The surface covered by this binder is a mostly helical patch of a DUF4168 domain-containing protein from Hymenobacteraceae. Two target helices meet there through a short loop, presenting a mix of charged, polar and aromatic side chains. The minibinder has three helices and faces the patch mainly with its second and third. Every structure and every effect on binding described here comes from computation, not experiment.

Target sequence: MKRLVYTLALVLLVSLTTFAQTGTAEQRAKNLSDKMIRELQLNNFQSRKLREINLKNAQKMVDFENKFANNPAELEKCINGVCKERDVELERLLSTAQYSQYYGARKSFNSFDRQYAQLLQKENGRVAKTLVAQDKTDAKRSFPEPQAAIIKESSPKN

Starting binder: NEELKKELKELVEEYLKKKEEEEEKAKKGDPEKAKEIKKEIELVKKMYRQAIKEDDADTLKMIIRAIKRDLKEM

Predicted structure:
Amino acid sequence: MKRLVYTLALVLLVSLTTFAQTGTAEQRAKNLSDKMIRELQLNNFQSRKLREINLKNAQKMVDFENKFANNPAELEKCINGVCKERDVELERLLSTAQYSQYYGARKSFNSFDRQYAQLLQKENGRVAKTLVAQDKTDAKRSFPEPQAAIIKESSPKN
Amino acid sequence: NEELKKELKELVEEYLKKKEEEEEKAKKGDPEKAKEIKKEIELVKKMYRQAIKEDDADTLKMIIRAIKRDLKEM
């Protein structure tokens, strides 16, 4: 009985952690793409391709951020490489006017994405701490219904 | 990269000359189009200045290809 509860709780913790990391790249890509689509006035075809490009590049950035968490010089080099790849991909997708606007706004788009990534890291840390505290509580009691406080903490700013 | 910068300068000058001619024609019949063309001219000038300052060969080559492609259609 108690071993089965611990096994189920452990599986839930692993699943949520994995989902949060995968969701980080998807959330960053969506957030950045929405800003670019609005500011560059992209058509439907360009918007679909931009979302694909930004998702792929966000996945690379997250992977480098994890791999080089303790090596800021190498991380910066790798992130700059992803940004250069994005410049090439967008030049092929955008008109000259759209690309000229993108090129002039590159630092703003990059700063917007970095700020959002920092926000997501803070939100993921709160979710992880909440789940650890809930897990400790559940381990001492058999389980109850979810508490409203957990729900309040999970979505105040969306 | 001095050869790439020289080539880019010549291409951007040709592009802007043609765009300025388009702007002048649009002023007579379609002032909103003329405003859009003027905005495009300023964006391309800004991109050119930033690309020269960045001085990255791959970036310069990419922009040269983009301007050449547009000039063929103009």
């Amino acid at each position: 009985m108690k071993r089965l509860v611990y096994t189920l709780a452990l599986v839930l913790l692993v699943s949520l952690t994995t989902f949060a990391q995968t969701g980080t790249a998807e959330q960053r890509a969506k957030n950045l793409s929405d800003k670019m689509i609005r500011e560059l006035q992209l058509n439907n075809f360009q918007s679909r391709k931009l979302r694909e490009i930004n998702l792929k590049n966000a996945q690379k950035m997250v992977d480098f951020e994890n791999k080089f968490a303790n090596n800021p010089a190498e991380l910066e080099k790798c992130i700059n490489g992803v940004c250069k790849e994005r410049d090439v991909e967008l030049e092929r997708l955008l008109s000259t006017a759209q690309y000229s606007q993108y090129y002039g706004a590159r630092k703003s788009f990059n700063s917007f994405d970095r700020q959002y990534a920092q926000l997501l890291q803070k939100e993921n840390g709160r979710v992880a701490k909440t789940l650890v505290a809930q897990d400790k509580t559940d381990a001492k009691r058999s389980f109850p219904e979810p508490q409203a406080a957990i729900i309040k903490e999970s979505s105040p700013k969306n | 990269n001095e050869e790439l910068k020289k080539e880019l300068k010549e291409l951007v000058e040709e592009y802007l000359k043609k765009k300025e001619e388009e702007e002048e024609k649009a002023k007579k019949g379609d002032p909103e189009k003329a405003k859009e063309i003027k905005k495009e001219i300023e964006l391309v000038k800004k991109m050119y200045r930033q690309a020269i300052k960045e001085d990255d060969a791959d970036t310069l080559k990419m922009i040269i290809r983009a301007i050449k492609r547009d000039l063929k259609e103009m």

Each variant is compared with the working design, the best one so far. Swaps are always in the binder, and any residue numbered above 74 belongs to the target.

We begin with Ala51 to Gln and Arg69 to Tyr. Ala51, in the second helix, rests against the target's Tyr103, while Arg69, in the third, forms a salt bridge with Glu91. One would expect this variant to bind more weakly than the starting design. It cannot be placed reliably on the target, and either crowding at Tyr103 or the lost charge could be responsible.

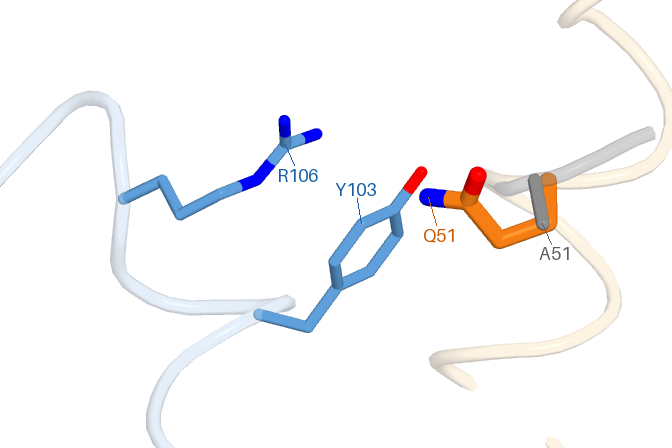
Ala51 to Gln beside Tyr103 and Arg106, laid onto the earlier pose, with the old side chain gray, the new one orange and target residues blue. Only one of the repeated predictions is pictured each time, with dashes for its possible hydrogen bonds; a bond that most other predictions lack is treated as absent in the text.

Next, Arg69 to His is paired with Asp56 to Ser, at a loop residue that only grazes Lys84. If these are engineered into the binder, the target is predicted to find it a looser partner. Again no dependable pose emerges. Histidine is shorter than arginine and mostly uncharged, so it is probably a poor match for Glu91.

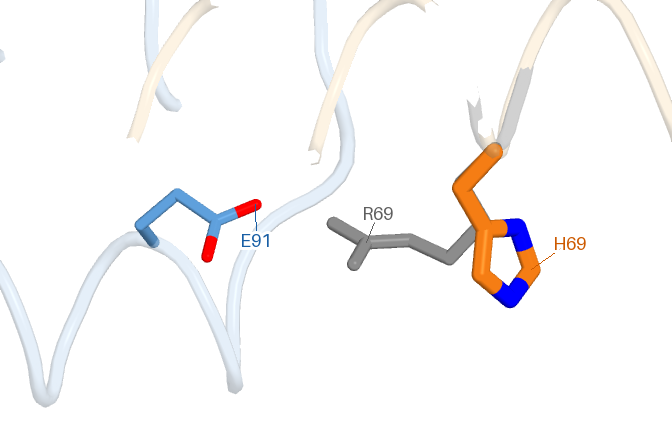
Arg69 to His near Glu91, laid onto the earlier pose.

Now Arg69 to Tyr is tested alone, replacing the partner of Glu91. In the calculation, this hurts binding and leaves the pose uncertain. The swap is therefore enough to account for the first variant's loss, and it suggests that arginine's reach and positive charge matter here.

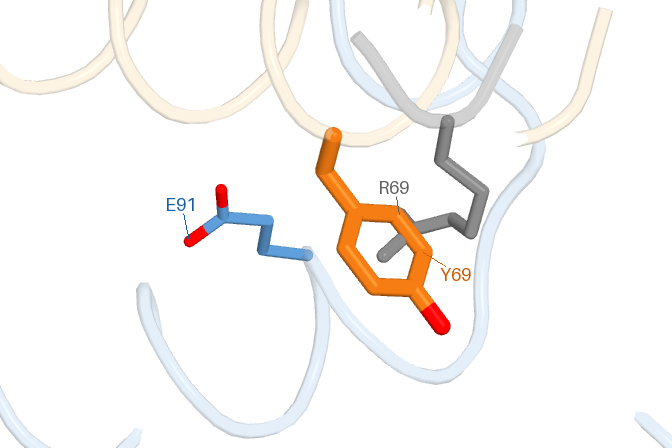
Arg69 to Tyr near Glu91.

Lys46 to Tyr and Gln50 to Trp both lie in the second helix, where Lys46 has no lasting contact and Gln50 leans on Tyr103. With these introduced, the predicted affinity falls. The binder finds no convincing placement. Tryptophan may be too bulky beside Tyr103, though the swaps cannot be separated.

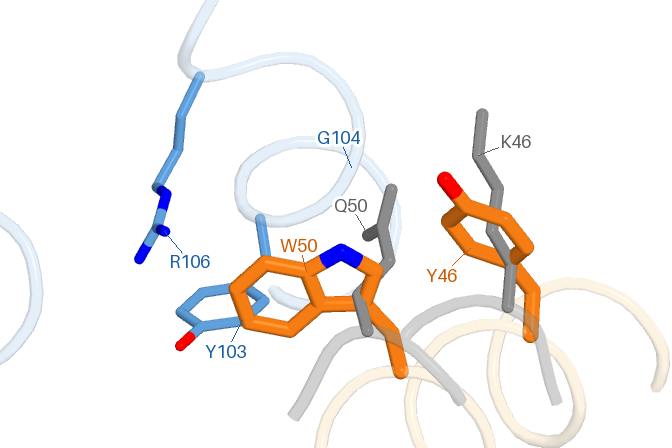
Gln50 to Trp and Lys46 to Tyr, with Tyr103, Gly104 and Arg106.

The next variant combines Lys46 to Arg, at that same free position, with Ala66 to Asn, where the third helix lies against Glu91. The change greatly helps modelled binding, and this becomes the working design. Arg46 makes no regular contact, but Asn66 hydrogen-bonds to the backbone of Glu91 and Leu94 and also to Thr96. Arg69 reaches the same stretch of backbone too. Asparagine is the likelier contributor, since its amide can donate hydrogen bonds to the carbonyls left exposed where a helix ends.

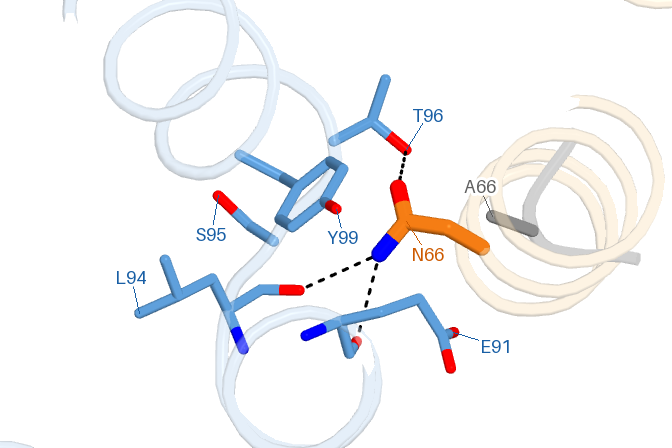
Ala66 to Asn among Glu91, Leu94, Ser95, Thr96 and Tyr99.

Leu43 to Ile alters a second-helix residue that touches Gln101. Under this swap, the interface is predicted to become stronger, so it is carried forward. Ile43 meets both Ser100 and Gln101, and the binder's Gln50, Ala51 and Glu54 add contacts with Tyr103, although some packing against Tyr99 and Glu91 is lost. Branching closer to the backbone may seat the helix better.

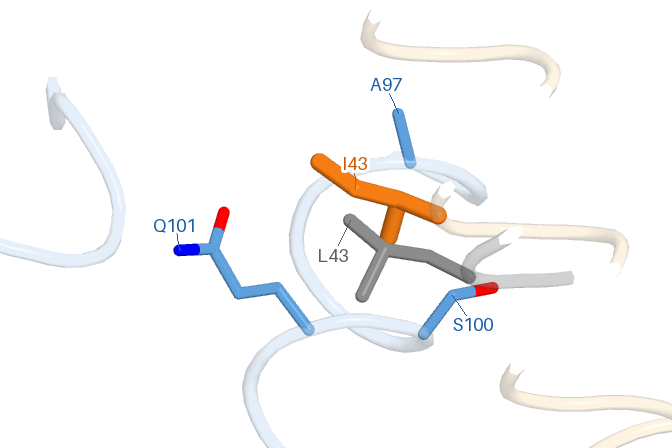
Leu43 to Ile beside Ala97, Ser100 and Gln101.

Consider Glu36 to Ser with Glu54 to Gln. Glu36 only brushes the target's Gln41, whereas Glu54 hydrogen-bonds to Tyr103 and forms a salt bridge with Arg106. One would expect this variant to bind far more weakly. Ser36 remains marginal, Gln54 loses its hold on the target, and the binder shifts, taking Met47 off Tyr103. Glutamine keeps glutamate's shape without its charge, so the salt bridge probably anchors this end.

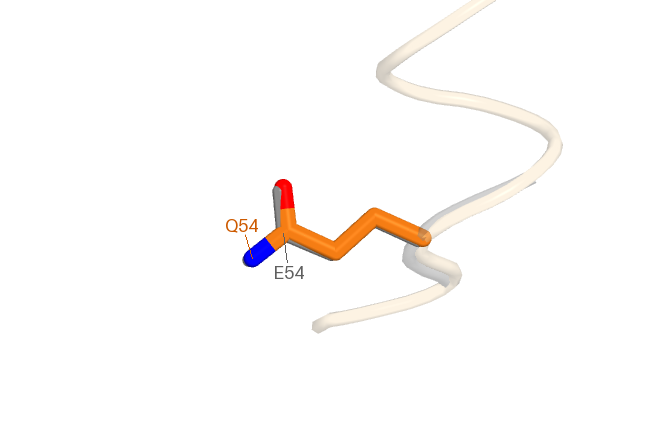
Glu54 to Gln, with the old binder laid onto the new pose and no target residue near enough to draw.

Ile43 to Asn comes with Arg69 to His. Ile43 sits against Ser100 and Gln101, and Arg69 holds Glu91 by both side chain and backbone. The modelled target finds this binder a looser partner. Asn43 keeps the same neighbours, but His69 no longer engages the target, and several second-helix contacts with Tyr103 disappear. Both swaps may contribute.

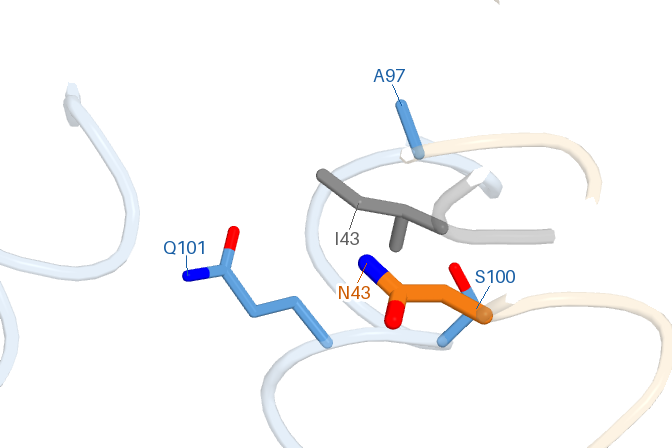
Ile43 to Asn beside Ala97, Ser100 and Gln101.

Val44 to Phe enlarges a residue at the fringe of Thr96, Ala97 and Ser100, while Asn66 to Leu replaces the amide bonded to the target's loop. When evaluated, the pair badly hurts predicted binding. Phe44 reaches Thr96, and Leu66 lies against Glu91, Thr96 and Tyr99, but the hydrogen bonds at position 66 are gone. Nonpolar contact apparently cannot make up for them, though Phe44 may share the blame.

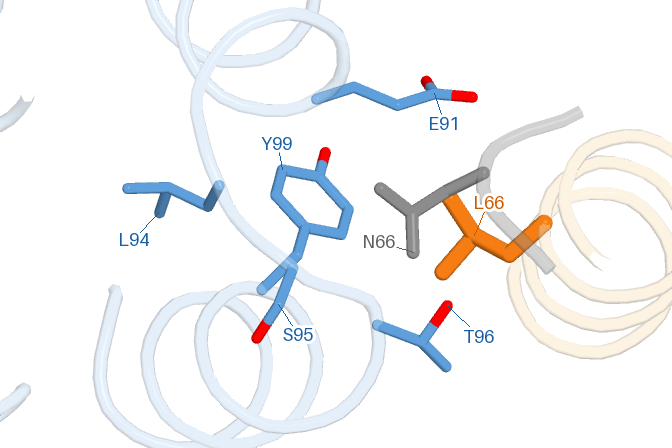
Asn66 to Leu among Glu91, Leu94, Ser95, Thr96 and Tyr99.

Asn66 to Asp and Arg69 to Asn change two residues that bond to Glu91. With these introduced, the computed affinity falls steeply, and no trustworthy pose remains. Aspartate resembles asparagine in shape but cannot donate hydrogen bonds to carbonyls. It also brings a negative charge toward Glu91 just as the arginine is removed, which is probably repulsive.

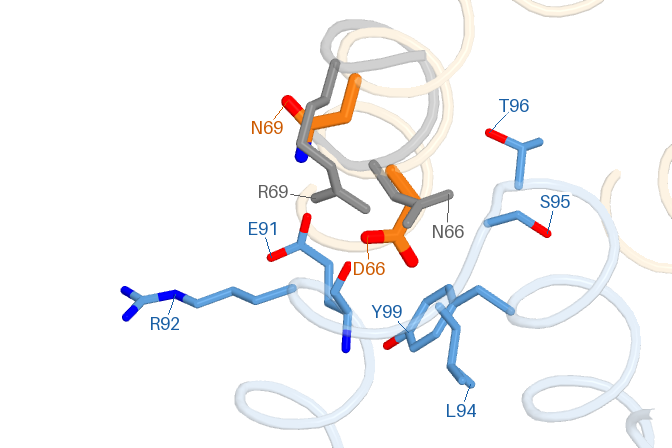
Asn66 to Asp and Arg69 to Asn, laid onto the earlier pose near Glu91, Arg92, Leu94 and Thr96.

Also in the third helix are Met62 to Ile and Asp70 to Glu. Met62 touches Asp87 and Val88, and Asp70 hydrogen-bonds to Thr96 and its backbone. The change is predicted to help binding, and both swaps join the working design. Ile62 nestles against Val88, Glu91 and Tyr99, while Glu70 keeps the backbone bond and also touches Ser95. The binder's Asp58 gains a salt bridge with Lys84, and its Ile63 meets Tyr99. The helix may sit more snugly, but neither swap can be credited alone.

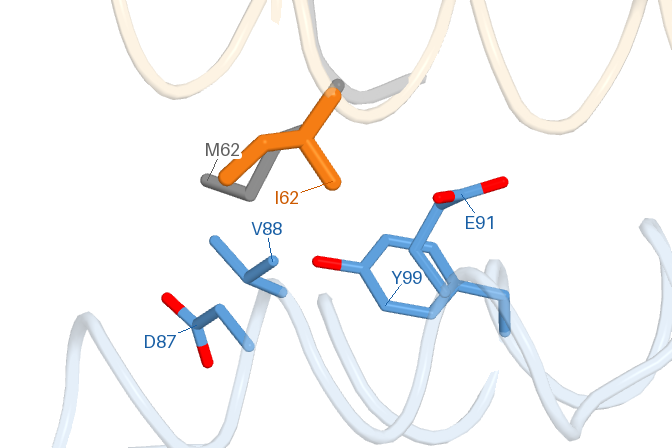
Met62 to Ile beside Asp87, Val88, Glu91 and Tyr99.

Ile62 to Phe puts a ring in that spot against Val88, Glu91 and Tyr99. Under this swap, the modelled interface is about as strong as before, so isoleucine stays. Phe62 additionally reaches Lys84 and Asp87. There is evidently room, but wider contact need not mean a better fit.

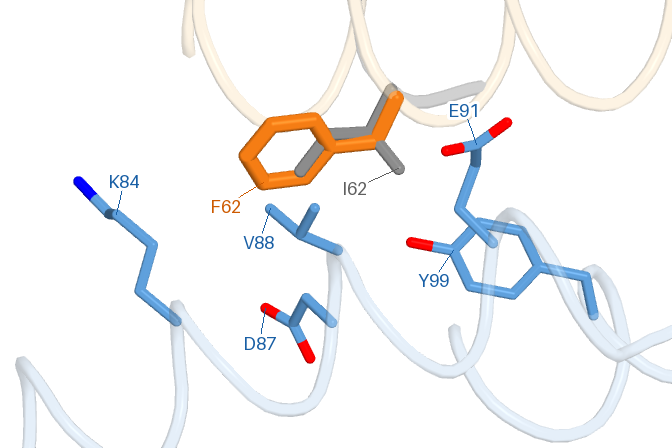
Ile62 to Phe among Lys84, Asp87, Val88, Glu91 and Tyr99.

Arg46 to Lys and Glu70 to Asp restore two starting residues. Arg46 stands clear of the target, and Glu70 meets Ser95 and Thr96. One would expect this variant to bind about as tightly, and the working design is unchanged. Lys46 also stands clear, while Asp70 keeps the bond to the Thr96 backbone and adds one to its side chain. Barring effects that cancel, this points to Asn66 and Ile62 as the sources of the earlier paired gains.

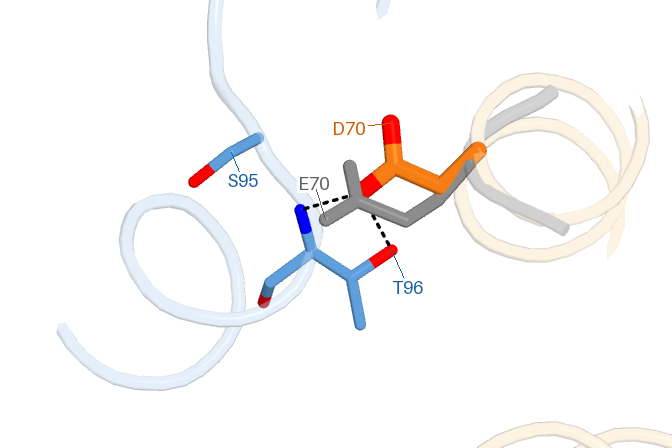
Glu70 to Asp beside Ser95 and Thr96.

Arg65 to Asp reverses the charge of a third-helix residue that lies against Glu91 and forms a salt bridge with it. The target is predicted to find this an essentially unchanged partner, and the swap is not kept. Asp65 hardly reaches Glu91. Perhaps it is too short to repel much, and Arg69 is still available to balance the charge. Not every salt bridge in a model carries weight.

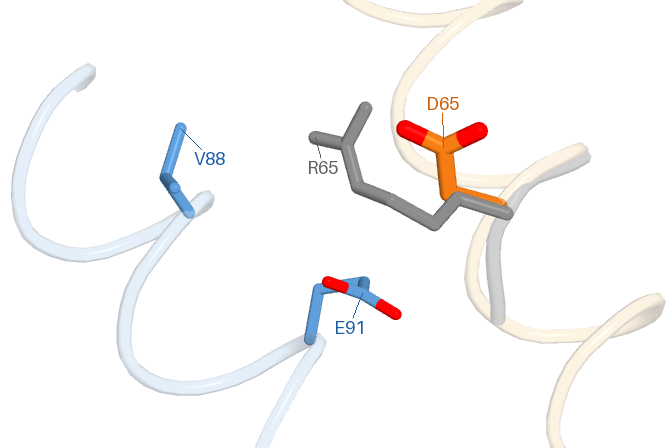
Arg65 to Asp near Val88 and Glu91.

Asn66 to Leu now appears alone, replacing the residue bonded to Glu91, Leu94 and Thr96. In the calculation, it hurts binding. Leu66 still touches Glu91, Thr96 and Tyr99 but makes no hydrogen bonds, and Glu70 loses its bond to the Thr96 backbone. Since the two side chains are similar in size, the amide's chemistry is probably what counts.

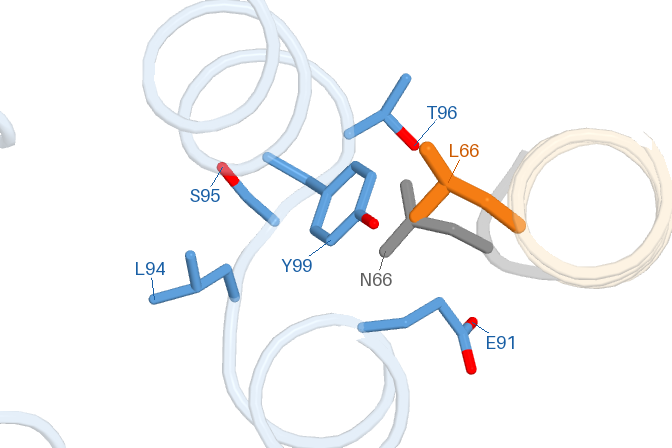
Asn66 to Leu among Glu91, Leu94, Ser95, Thr96 and Tyr99.

Asn66 to Phe places an aromatic ring at the same hydrogen-bonded site. With it introduced, the predicted affinity drops sharply, and the binder cannot be positioned with confidence. Phenylalanine lacks the amide, as leucine does, and its greater bulk may also push the helix away.

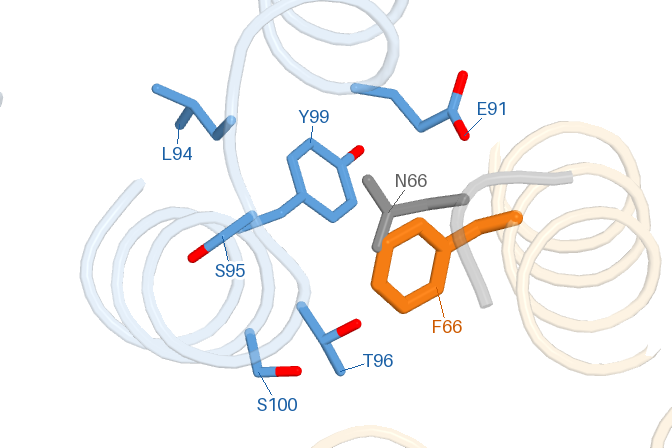
Asn66 to Phe with Glu91, Leu94, Thr96, Tyr99 and Ser100.

Back in the second helix come Ile43 to His and Met47 to Gln. Ile43 touches Ser100 and Gln101, and Met47 touches Ser100 and Tyr103. The change hurts modelled binding. Both new residues keep those neighbours, but Ala51 leaves Tyr103 and the backbone of Gln50 loses its bond to it. Polar side chains may seat this helix less well than nonpolar ones.

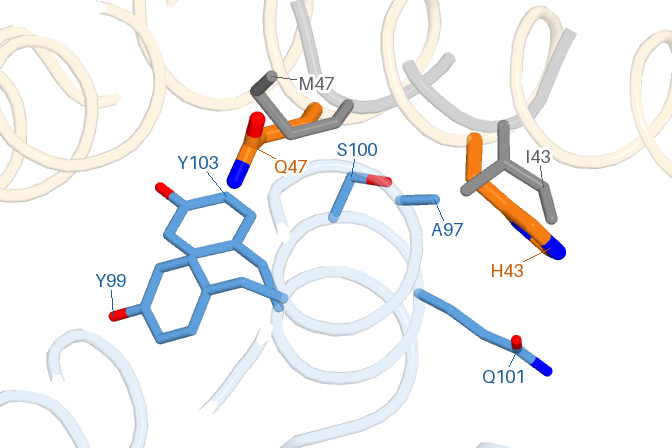
Ile43 to His and Met47 to Gln beside Ser100, Gln101 and Tyr103.

Glu40 to Phe changes a second-helix residue resting on Ala97. Under this swap, the interface is predicted to be neither stronger nor weaker, so glutamate stays. Phe40 likewise rests on Ala97, suggesting that this edge is fairly indifferent to charge and size.

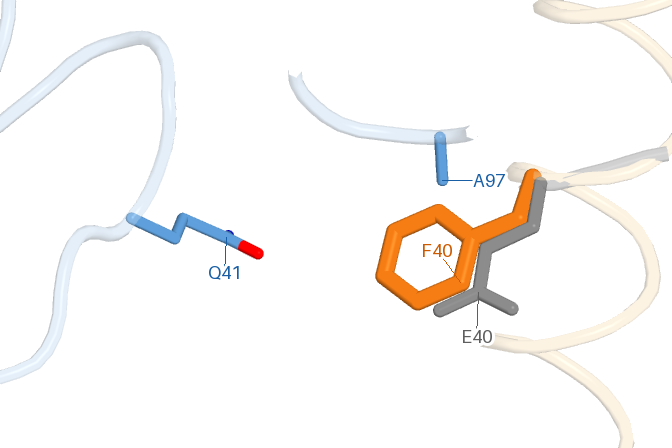
Glu40 to Phe near the target's Gln41 and Ala97.

The best design overall carries Leu43 to Ile, Lys46 to Arg, Met62 to Ile, Ala66 to Asn and Asp70 to Glu. It has a confidently modelled interface and is predicted to bind far better than the starting binder.

Final binder: NEELKKELKELVEEYLKKKEEEEEKAKKGDPEKAKEIKKEIEIVKRMYRQAIKEDDADTLKIIIRNIKRELKEM

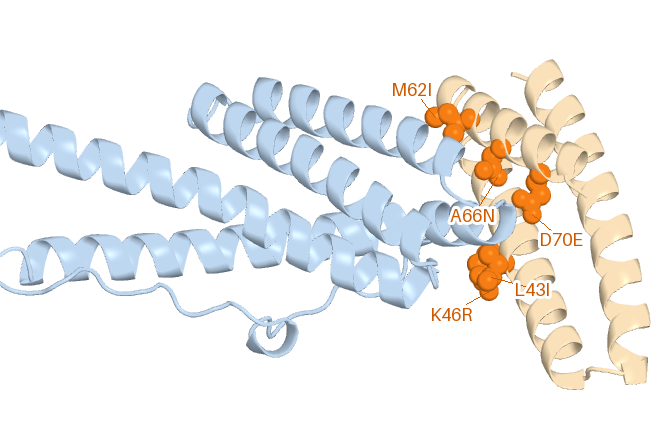
The whole final complex, with the target pale blue, the binder pale orange and side chains that differ from the start as orange spheres.

For this target, the predictions favor a compact amide, asparagine, at binder position 66, where it can bond to Thr96 and the backbone of Glu91 and Leu94. They favor charged partners on either side of the patch: arginine at 69 for Glu91 and, on less direct evidence, glutamate at 54 for Arg106. Between these, nonpolar side chains do well, with isoleucine at 43 against Ser100 and Gln101, methionine at 47 against Tyr103, and isoleucine or phenylalanine at 62 against Val88 and Tyr99. Either acidic residue seems to serve at 70, and positions 40, 46 and 65 appear more forgiving.

The predictions argue against leucine or phenylalanine at 66 and against giving up the arginine at 69. From paired swaps only, they also caution against aspartate at 66, a neutral residue at 54, polar residues at 43 and 47, and added bulk at 50 beside Tyr103.